# Designing a minibinder for the beta-glucoside bgl operon antiterminator

The target is the beta-glucoside bgl operon antiterminator from Enterobacterales.

Target sequence: MAQTMQSVKMLKDIFNLVQYHFKQQIDTDSINYSRFLVHMQFFLQRLQEGELDGARDSFLLVQVIKAYPDAYRCALLIRDYVKAQLDITLGGNELLWLTVHLVRIAGLDA

Starting binder sequence: MTERQRLIMRFLDEAERIARERGIDVSDPDAVGRVQDEMAVEEGDLDSLELALASRPALAERAERQ

A model of the two together, with the target as the first chain:
């Protein structure tokens, strides 16, 4: 679509944000990195095509926040970045989804 | 990994497995969230998970198994 340069920039910015937050050098040749990029690309595309209103103040979100507070903080940084770039406000479903993928890319579930 | 982390990831991984079996796009947070909600409603799992995670989980697990 006409947003290819912006999408590439956003993916790069998000990846740098993630590496900086977790103080890790994530192997860009790894399957985990490739999966993260693909998931994030589709996630950003879905946001731009329509509002994802998953206002989910569920017990599950609370438990994920308690279990992985550092990953959740990174999800909030991505939320702020998305708001700044796209003027889209992420809700609970998006934050839960992001936190889970951040747990996996940071290796916190191993 | 802590006991809380194990329980939560087991639940989340199972929801994702079910979503994939149903052909749901797991890059869609709302679709995955609906599977998670179905799991919680059908099994009552969120109340049990809350009890296991929030209050004396090791003692509660041992008492239930004895």
């Amino acid at each position: 679509m006409a947003q290819t340069m912006q999408s590439v920039k956003m993916l790069k910015d998000i990846f740098n944000l993630v590496q900086y937050h977790f103080k890790q050098q994530i192997d860009t040749d790894s399957i985990n990195y490739s999966r993260f990029l693909v998931h994030m690309q589709f996630f950003l595309q879905r946001l731009q095509e329509g509002e994802l209103d998953g206002a989910r103040d569920s017990f599950l979100l609370v438990q994920v926040i308690k279990a992985y507070p550092d990953a959740y903080r990174c999800a909030l940084l991505i939320r702020d970045y998305v708001k700044a770039q796209l003027d889209i406000t992420l809700g609970g479903n998006e934050l839960l989804w992001l936190t889970v993928h951040l747990v996996r890319i940071a290796g916190l579930d191993a | 990994m802590t006991e809380r982390q194990r329980l939560i990831m087991r639940f989340l991984d199972e929801a994702e497995r079910i979503a994939r079996e149903r052909g749901i796009d797991v890059s869609d947070p709302d679709a995955v969230g609906r599977v998670q909600d179905e799991m919680a409603v059908e099994e009552g799992d969120l109340d049990s998970l809350e009890l296991a995670l929030a209050s004396r989980p090791a003692l509660a697990e041992r008492a239930e198994r004895q």

All structures here are computed, as is every verdict on whether a change strengthens binding, weakens it or leaves it alone; nothing is measured.

Trial 1. The changes D28Y, P29Q and D30N make the modelled interaction far weaker. In the starting binder, D28 forms a salt bridge with target R46, P29 nestles among target F43, L52, N93, E94 and W97, and D30 hydrogen-bonds to target N93. The variant cannot be placed reliably. Losing the charge pair or the rigid proline at the start of helix 2 could explain this, but the effects cannot be separated. The starting design remains the current lead.

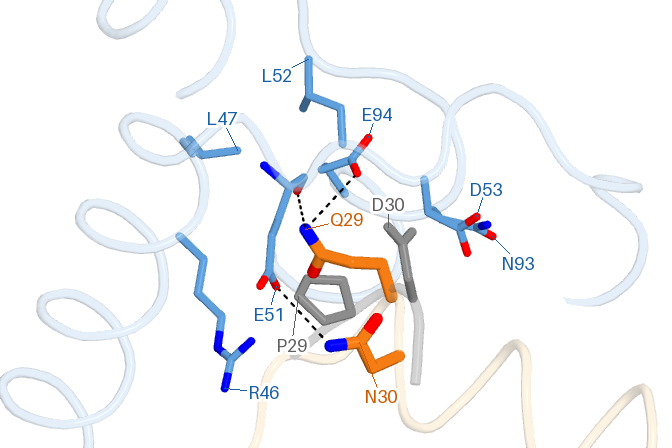
P29Q and D30N near target R46, L52, N93 and E94, with old side chains gray, new ones orange and target residues blue. The close-ups each come from a single predicted structure, whose polar contacts are dashed; the discussion ignores those that don't recur across predictions.

Trial 2. With L12V, the modelled interaction gets stronger. Leucine at this helix 1 position touches target L60 and V100, whereas valine touches only V100. A shorter hydrophobic side chain may let the helix settle more comfortably, although the contacts alone do not explain the gain. This variant becomes the current lead.

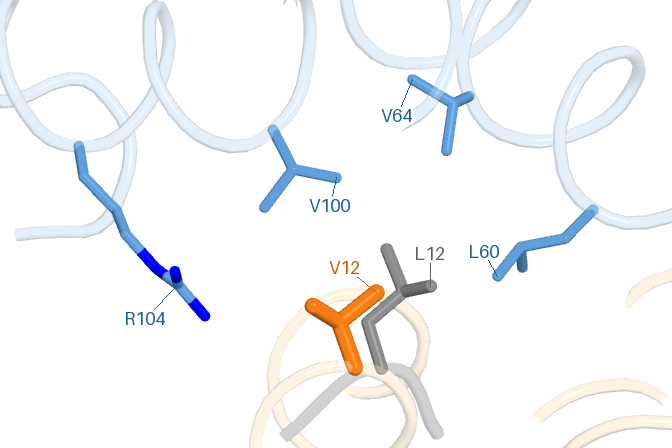
L12V with target L60, V64, V100 and R104.

Trial 3. Combining Q5T, E16S and E42D weakens the modelled interaction greatly. In helix 1 of the current lead, Q5 hydrogen-bonds to the backbone of target A67 and lies against target Y68, while E16 pairs with target R104. Binder E42 has no lasting contact. No dependable complex emerges, perhaps because threonine lacks glutamine's reach and serine lacks glutamate's charge. The changes are dropped.

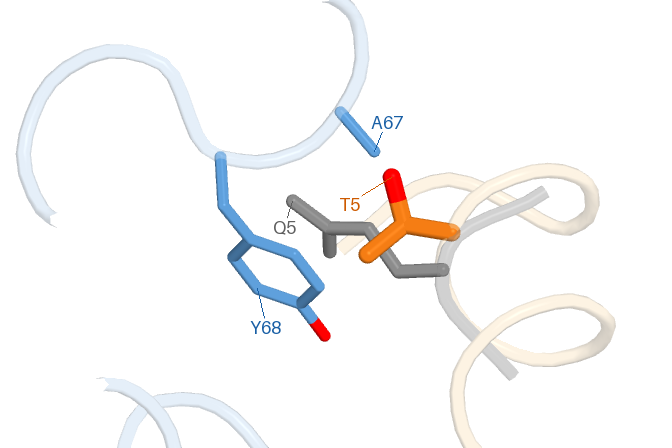
Q5T beside target A67 and Y68, with the variant overlaid on the earlier pose.

Trial 4. D13W, D25Y and L46T together leave the modelled interaction much weaker. Binder D13 in helix 1 and D25 in the following loop form salt bridges with target R104 and R46, respectively, while binder L46 only grazes target Q63. The variant's placement is uncertain. Replacing the acids with bulky, neutral rings is a plausible cause, though no change is tested alone. None is kept.

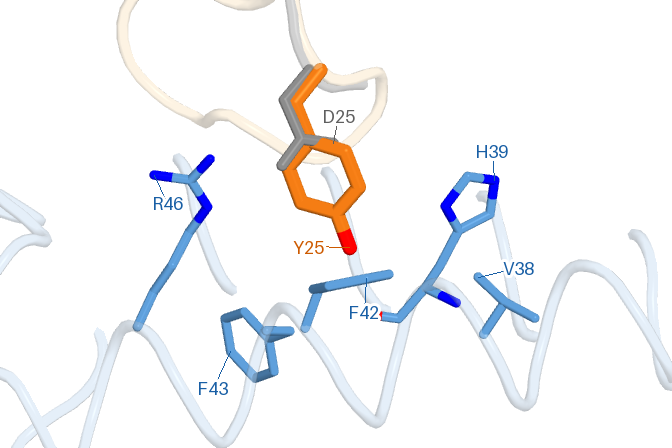
D25Y near target H39, F42, F43 and R46, with the variant overlaid on the earlier pose.

Trial 5. After F11M, the modelled interaction is weaker. The phenylalanine in helix 1 rests on target L60, which methionine scarcely reaches, and binder I8 also loses its contact with target V64. A broad, rigid ring seems to cover this hydrophobic spot better than a flexible chain does. F11 stays.

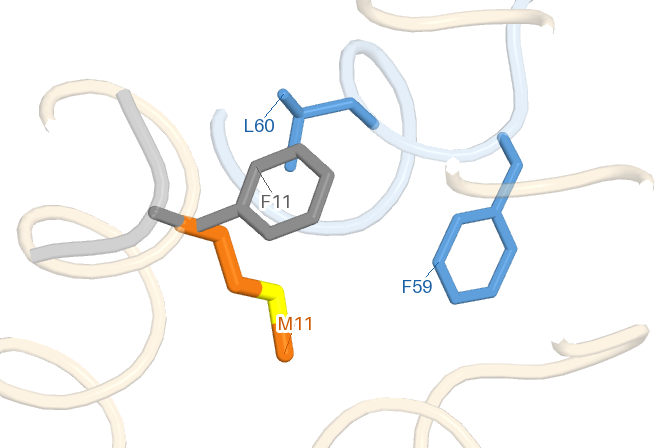
F11M beside target F59 and L60.

Trial 6. The set Q5M, E16D and Q36M gives a far weaker modelled interaction. Methionine cannot reproduce the hydrogen bond from binder Q5 to target A67. Aspartate keeps the charge of binder E16 but has less reach toward target R104, and Q36M alters a helix 2 residue lying against target L60. With no trustworthy structure for the variant, these remain possible causes only. The current lead is unchanged.

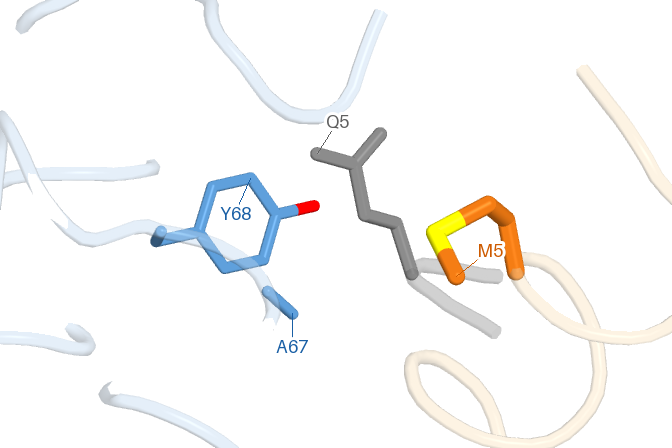
Q5M beside target A67 and Y68, with the variant overlaid on the earlier pose.

Trial 7. D30F weakens the modelled interaction. In the current lead, D30 hydrogen-bonds to target N93 and the backbone of target D53, despite sitting near the like charge of target E94. Phenylalanine gives up those bonds and leans on target E51, L52 and D53. Binder S27 gains contact with target F42, while binder P29 loses target N93. The hydrogen bonds appear to be worth more than the new packing and relief from repulsion, and D30 is retained.

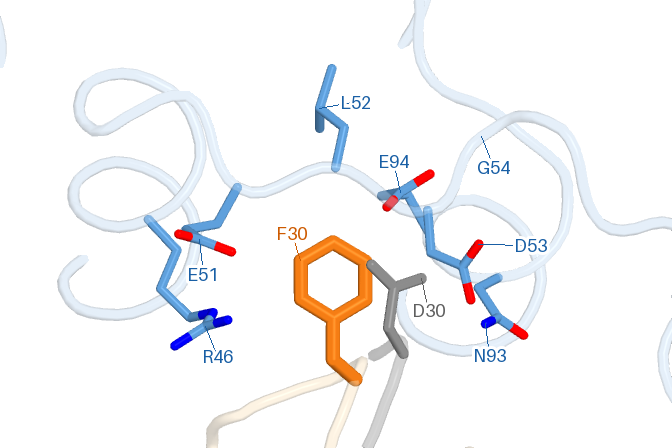
D30F among target E51, L52, D53, N93 and E94.

Trial 8. When Q5M, M9F and Q36V are combined, the modelled interaction gets much weaker. Binder M9 in helix 1 fits against target Y68, V103 and D109, where a rigid ring may be harder to accommodate. The other changes remove the hydrogen-bonding group of binder Q5 and shorten the side chain facing target L60. The variant has no convincing placement and is set aside. Every variant so far that replaces Q5 fares badly, but always with other changes present.

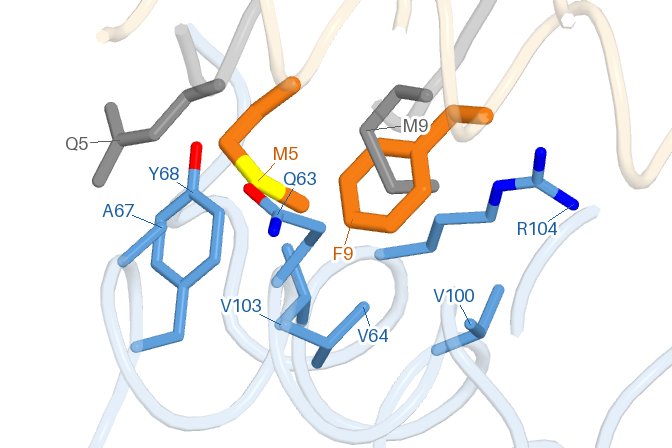
M9F and Q5M near target A67, Y68, V103 and R104.

Trial 9. I8V, S27D and A40L jointly make the modelled interaction stronger. In helix 1, V8 keeps isoleucine's contacts with target Q63 and V64. In the loop, D27 preserves serine's hydrogen bond to target H39 and adds packing against target H39, F42 and W97. In helix 2, L40 loses the contact alanine made with target F59. Elsewhere, binder R34 gains a salt bridge with target D53, and binder R4 comes against target K66 despite their like charges. The fuller loop contact and new salt bridge may help, but no single change can be credited. All three pass into the new current lead.

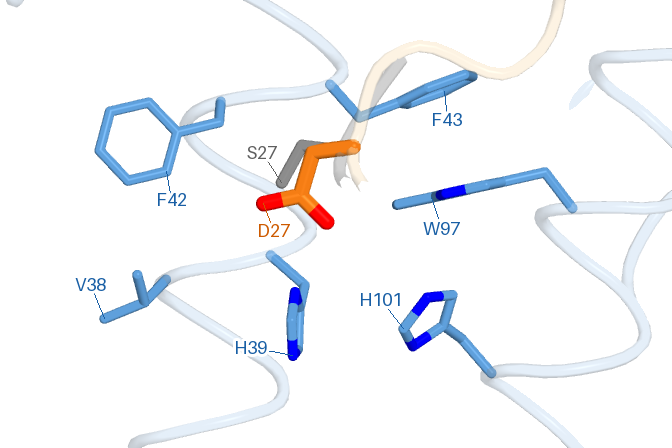
S27D with target H39, F42, F43 and W97.

Trial 10. E43V leaves the modelled interaction about the same. The glutamate in helix 2 has no persistent partner. Valine reaches target F59, but binder S48 loses its contact with that ring, so one contact may simply substitute for another. The change is not adopted.

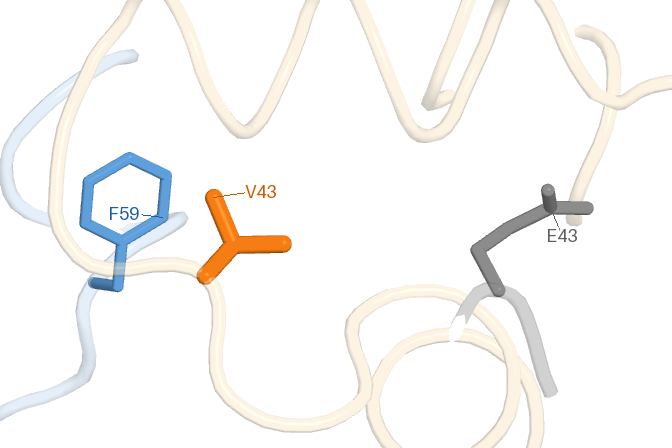
E43V beside target F59, with the earlier binder overlaid on the new pose.

Trial 11. The modelled interaction gets weaker with D27V. Valine still lies against target H39, F42 and W97, but it cannot hydrogen-bond to H39 as both serine and aspartate do. Since the packing partners are unchanged, the polar bond is the likely difference, and a site lined with aromatic rings need not favor a hydrophobic side chain. D27 remains.

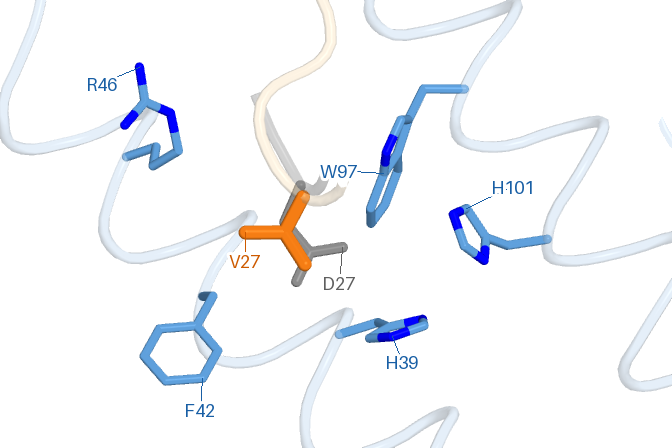
D27V with target H39, F42, W97 and H101.

Trial 12. With S48Q, the modelled interaction is essentially unchanged. The serine, in the loop before helix 3, touches target F59, while glutamine finds no regular partner. That contact evidently contributes little, and the current lead stands.

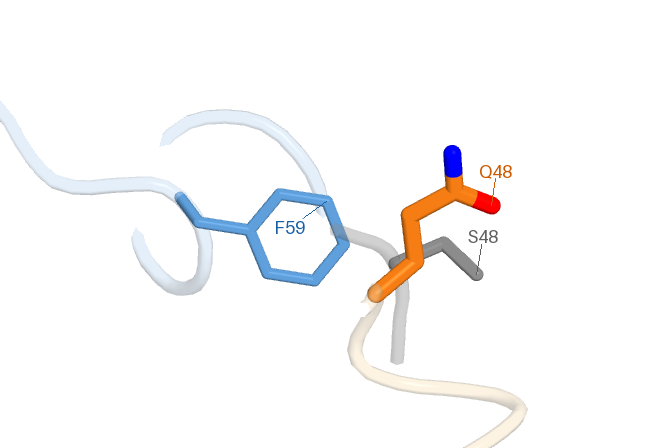
S48Q near target F59.

Trial 13. G44T makes little difference to the modelled interaction. This loop glycine has no consistent contact with the target, and threonine only brushes target F59. There seems to be room for a side chain but little for it to gain. G44 is kept.

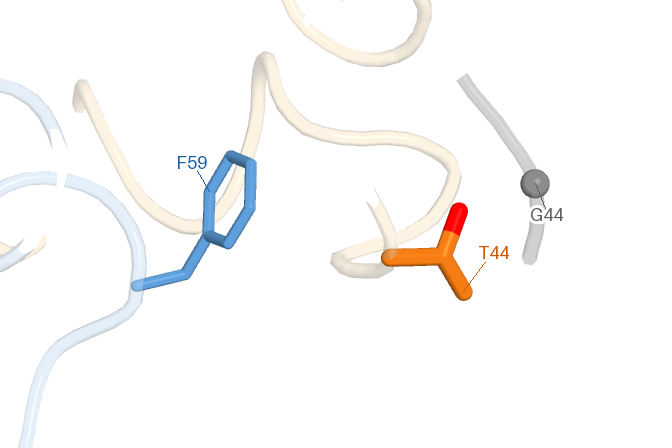
G44T near target F59, with the earlier binder overlaid on the new pose.

Trial 14. On its own, D37A makes the modelled interaction far weaker. This helix 2 aspartate forms a salt bridge with target R56 in the starting design, though it has only a glancing contact in the current lead. The alanine variant cannot be positioned with confidence. So faint a contact does not explain so large a loss; the charge may help orient the binder or stabilize its fold. D37 stays.

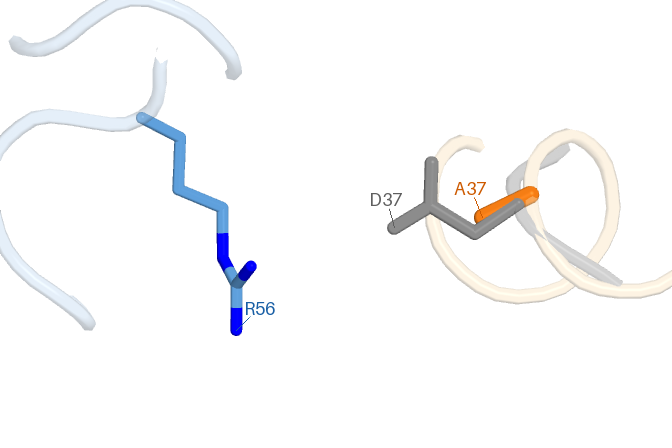
D37A near target R56, with the variant overlaid on the earlier pose.

Trial 15. Making M1N, V8F and D30Y together yields a weaker modelled interaction. At the binder's N-terminus, asparagine loses methionine's contact with target D109. Binder F8 keeps target Q63 and V64 and extends to L96 and V100, while binder L40 gains target L60. Binder Y30 still touches target D53 but lacks aspartate's hydrogen bonds. The salt bridge from binder R34 to target D53 also disappears, as does binder S48's contact with target F59. Added packing apparently fails to offset the polar losses, which echoes trial 7 without isolating a cause. The variant is discarded.

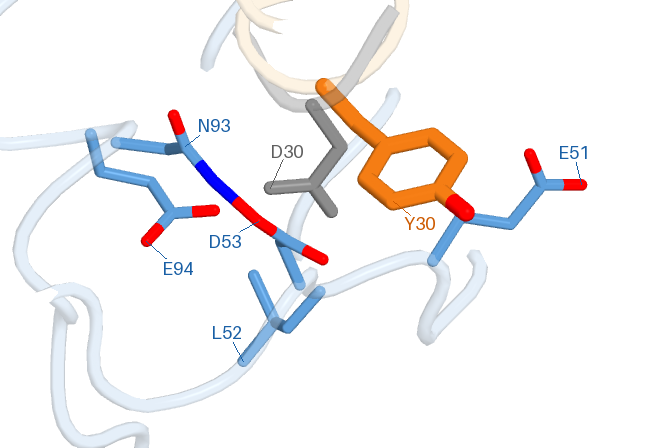
D30Y among target E51, L52, D53, N93 and E94.

Trial 16. Under M1P, E3R and D37A, the modelled interaction becomes much weaker. Binder P1 loses methionine's contact with target D109, position 3 has no stable contact before or after, and A37 no longer reaches target R56. The binder shifts, separating its M9 from target D109 and its R34 from target D53. Given trial 14, D37A could account for the loss by itself, leaving the other changes unresolved. None is carried forward.

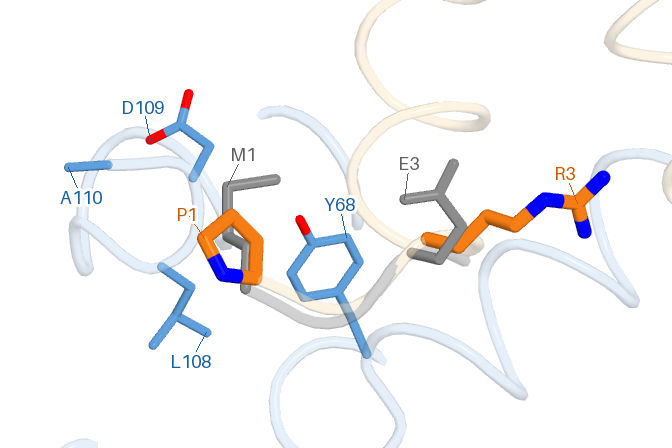
M1P and E3R near target Y68, L108, D109 and A110.

Trial 17. The modelled interaction holds roughly steady with Q36H. Histidine keeps glutamine's contact with target L60 and adds target L96, while binder S48 loses target F59. This helix 2 position appears to accept a polar ring without benefiting from it, so Q36 is retained.

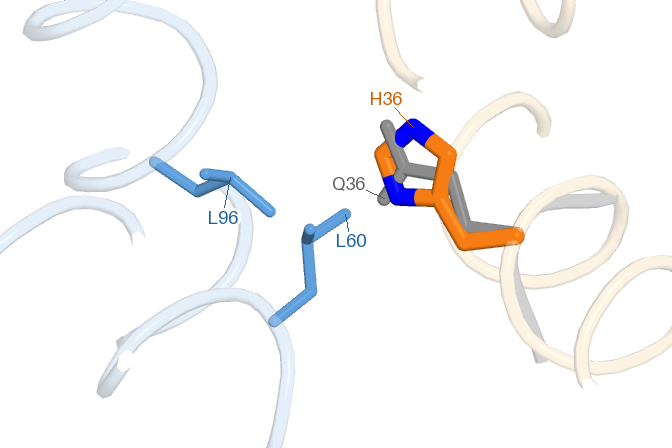
Q36H with target L60 and L96.

The best design overall is the lead from trial 9, carrying I8V, L12V, S27D and A40L. Its modelled interaction is far stronger than that of the starting design, and its interface is predicted with confidence.

Final binder sequence: MTERQRLVMRFVDEAERIARERGIDVDDPDAVGRVQDEMLVEEGDLDSLELALASRPALAERAERQ

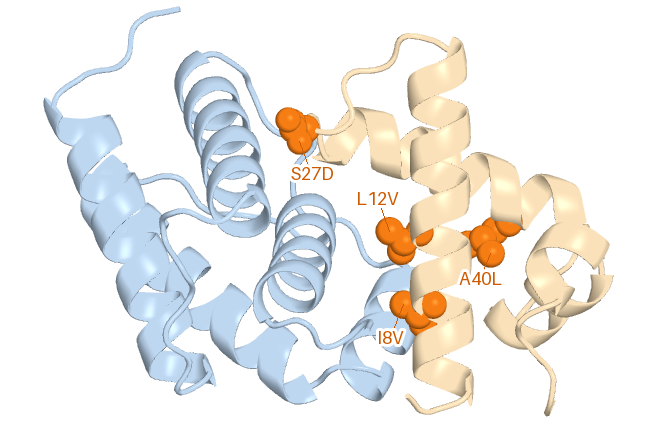
The whole final complex, with the target pale blue, the binder pale orange and side chains that differ from the start as orange spheres.

Along helix 1, the predictions favor hydrophobic side chains of the right size: the ring of F11 on target L60 and a compact valine at position 12 on target V100. Binder V8 and M9 complete this face against target Q63, V64, Y68 and V103. Around it, binder R4 hydrogen-bonds to target Q63, Q5 bonds to the backbone of target A67, and D13 and E16 pair with target R104, although their individual contributions are untested.

In the following loop and helix 2, the predictions favor acids and hydrogen bonding. Binder D25 and D28 pair with target R46, P29 sits against target F43 and W97, and R34 pairs with target D53. Single changes support a hydrogen-bonding residue at position 27 for target H39, aspartate at 30 for target N93 and the D53 backbone, and aspartate at 37 near target R56.

The predictions argue against trading these polar groups for hydrophobic ones, even when packing increases, and against removing a charge because its contact looks faint. Binder positions 36, 43, 44 and 48 tolerate the changes tried, but extra contact there with target F59 or L96 brings no clear gain in predicted binding.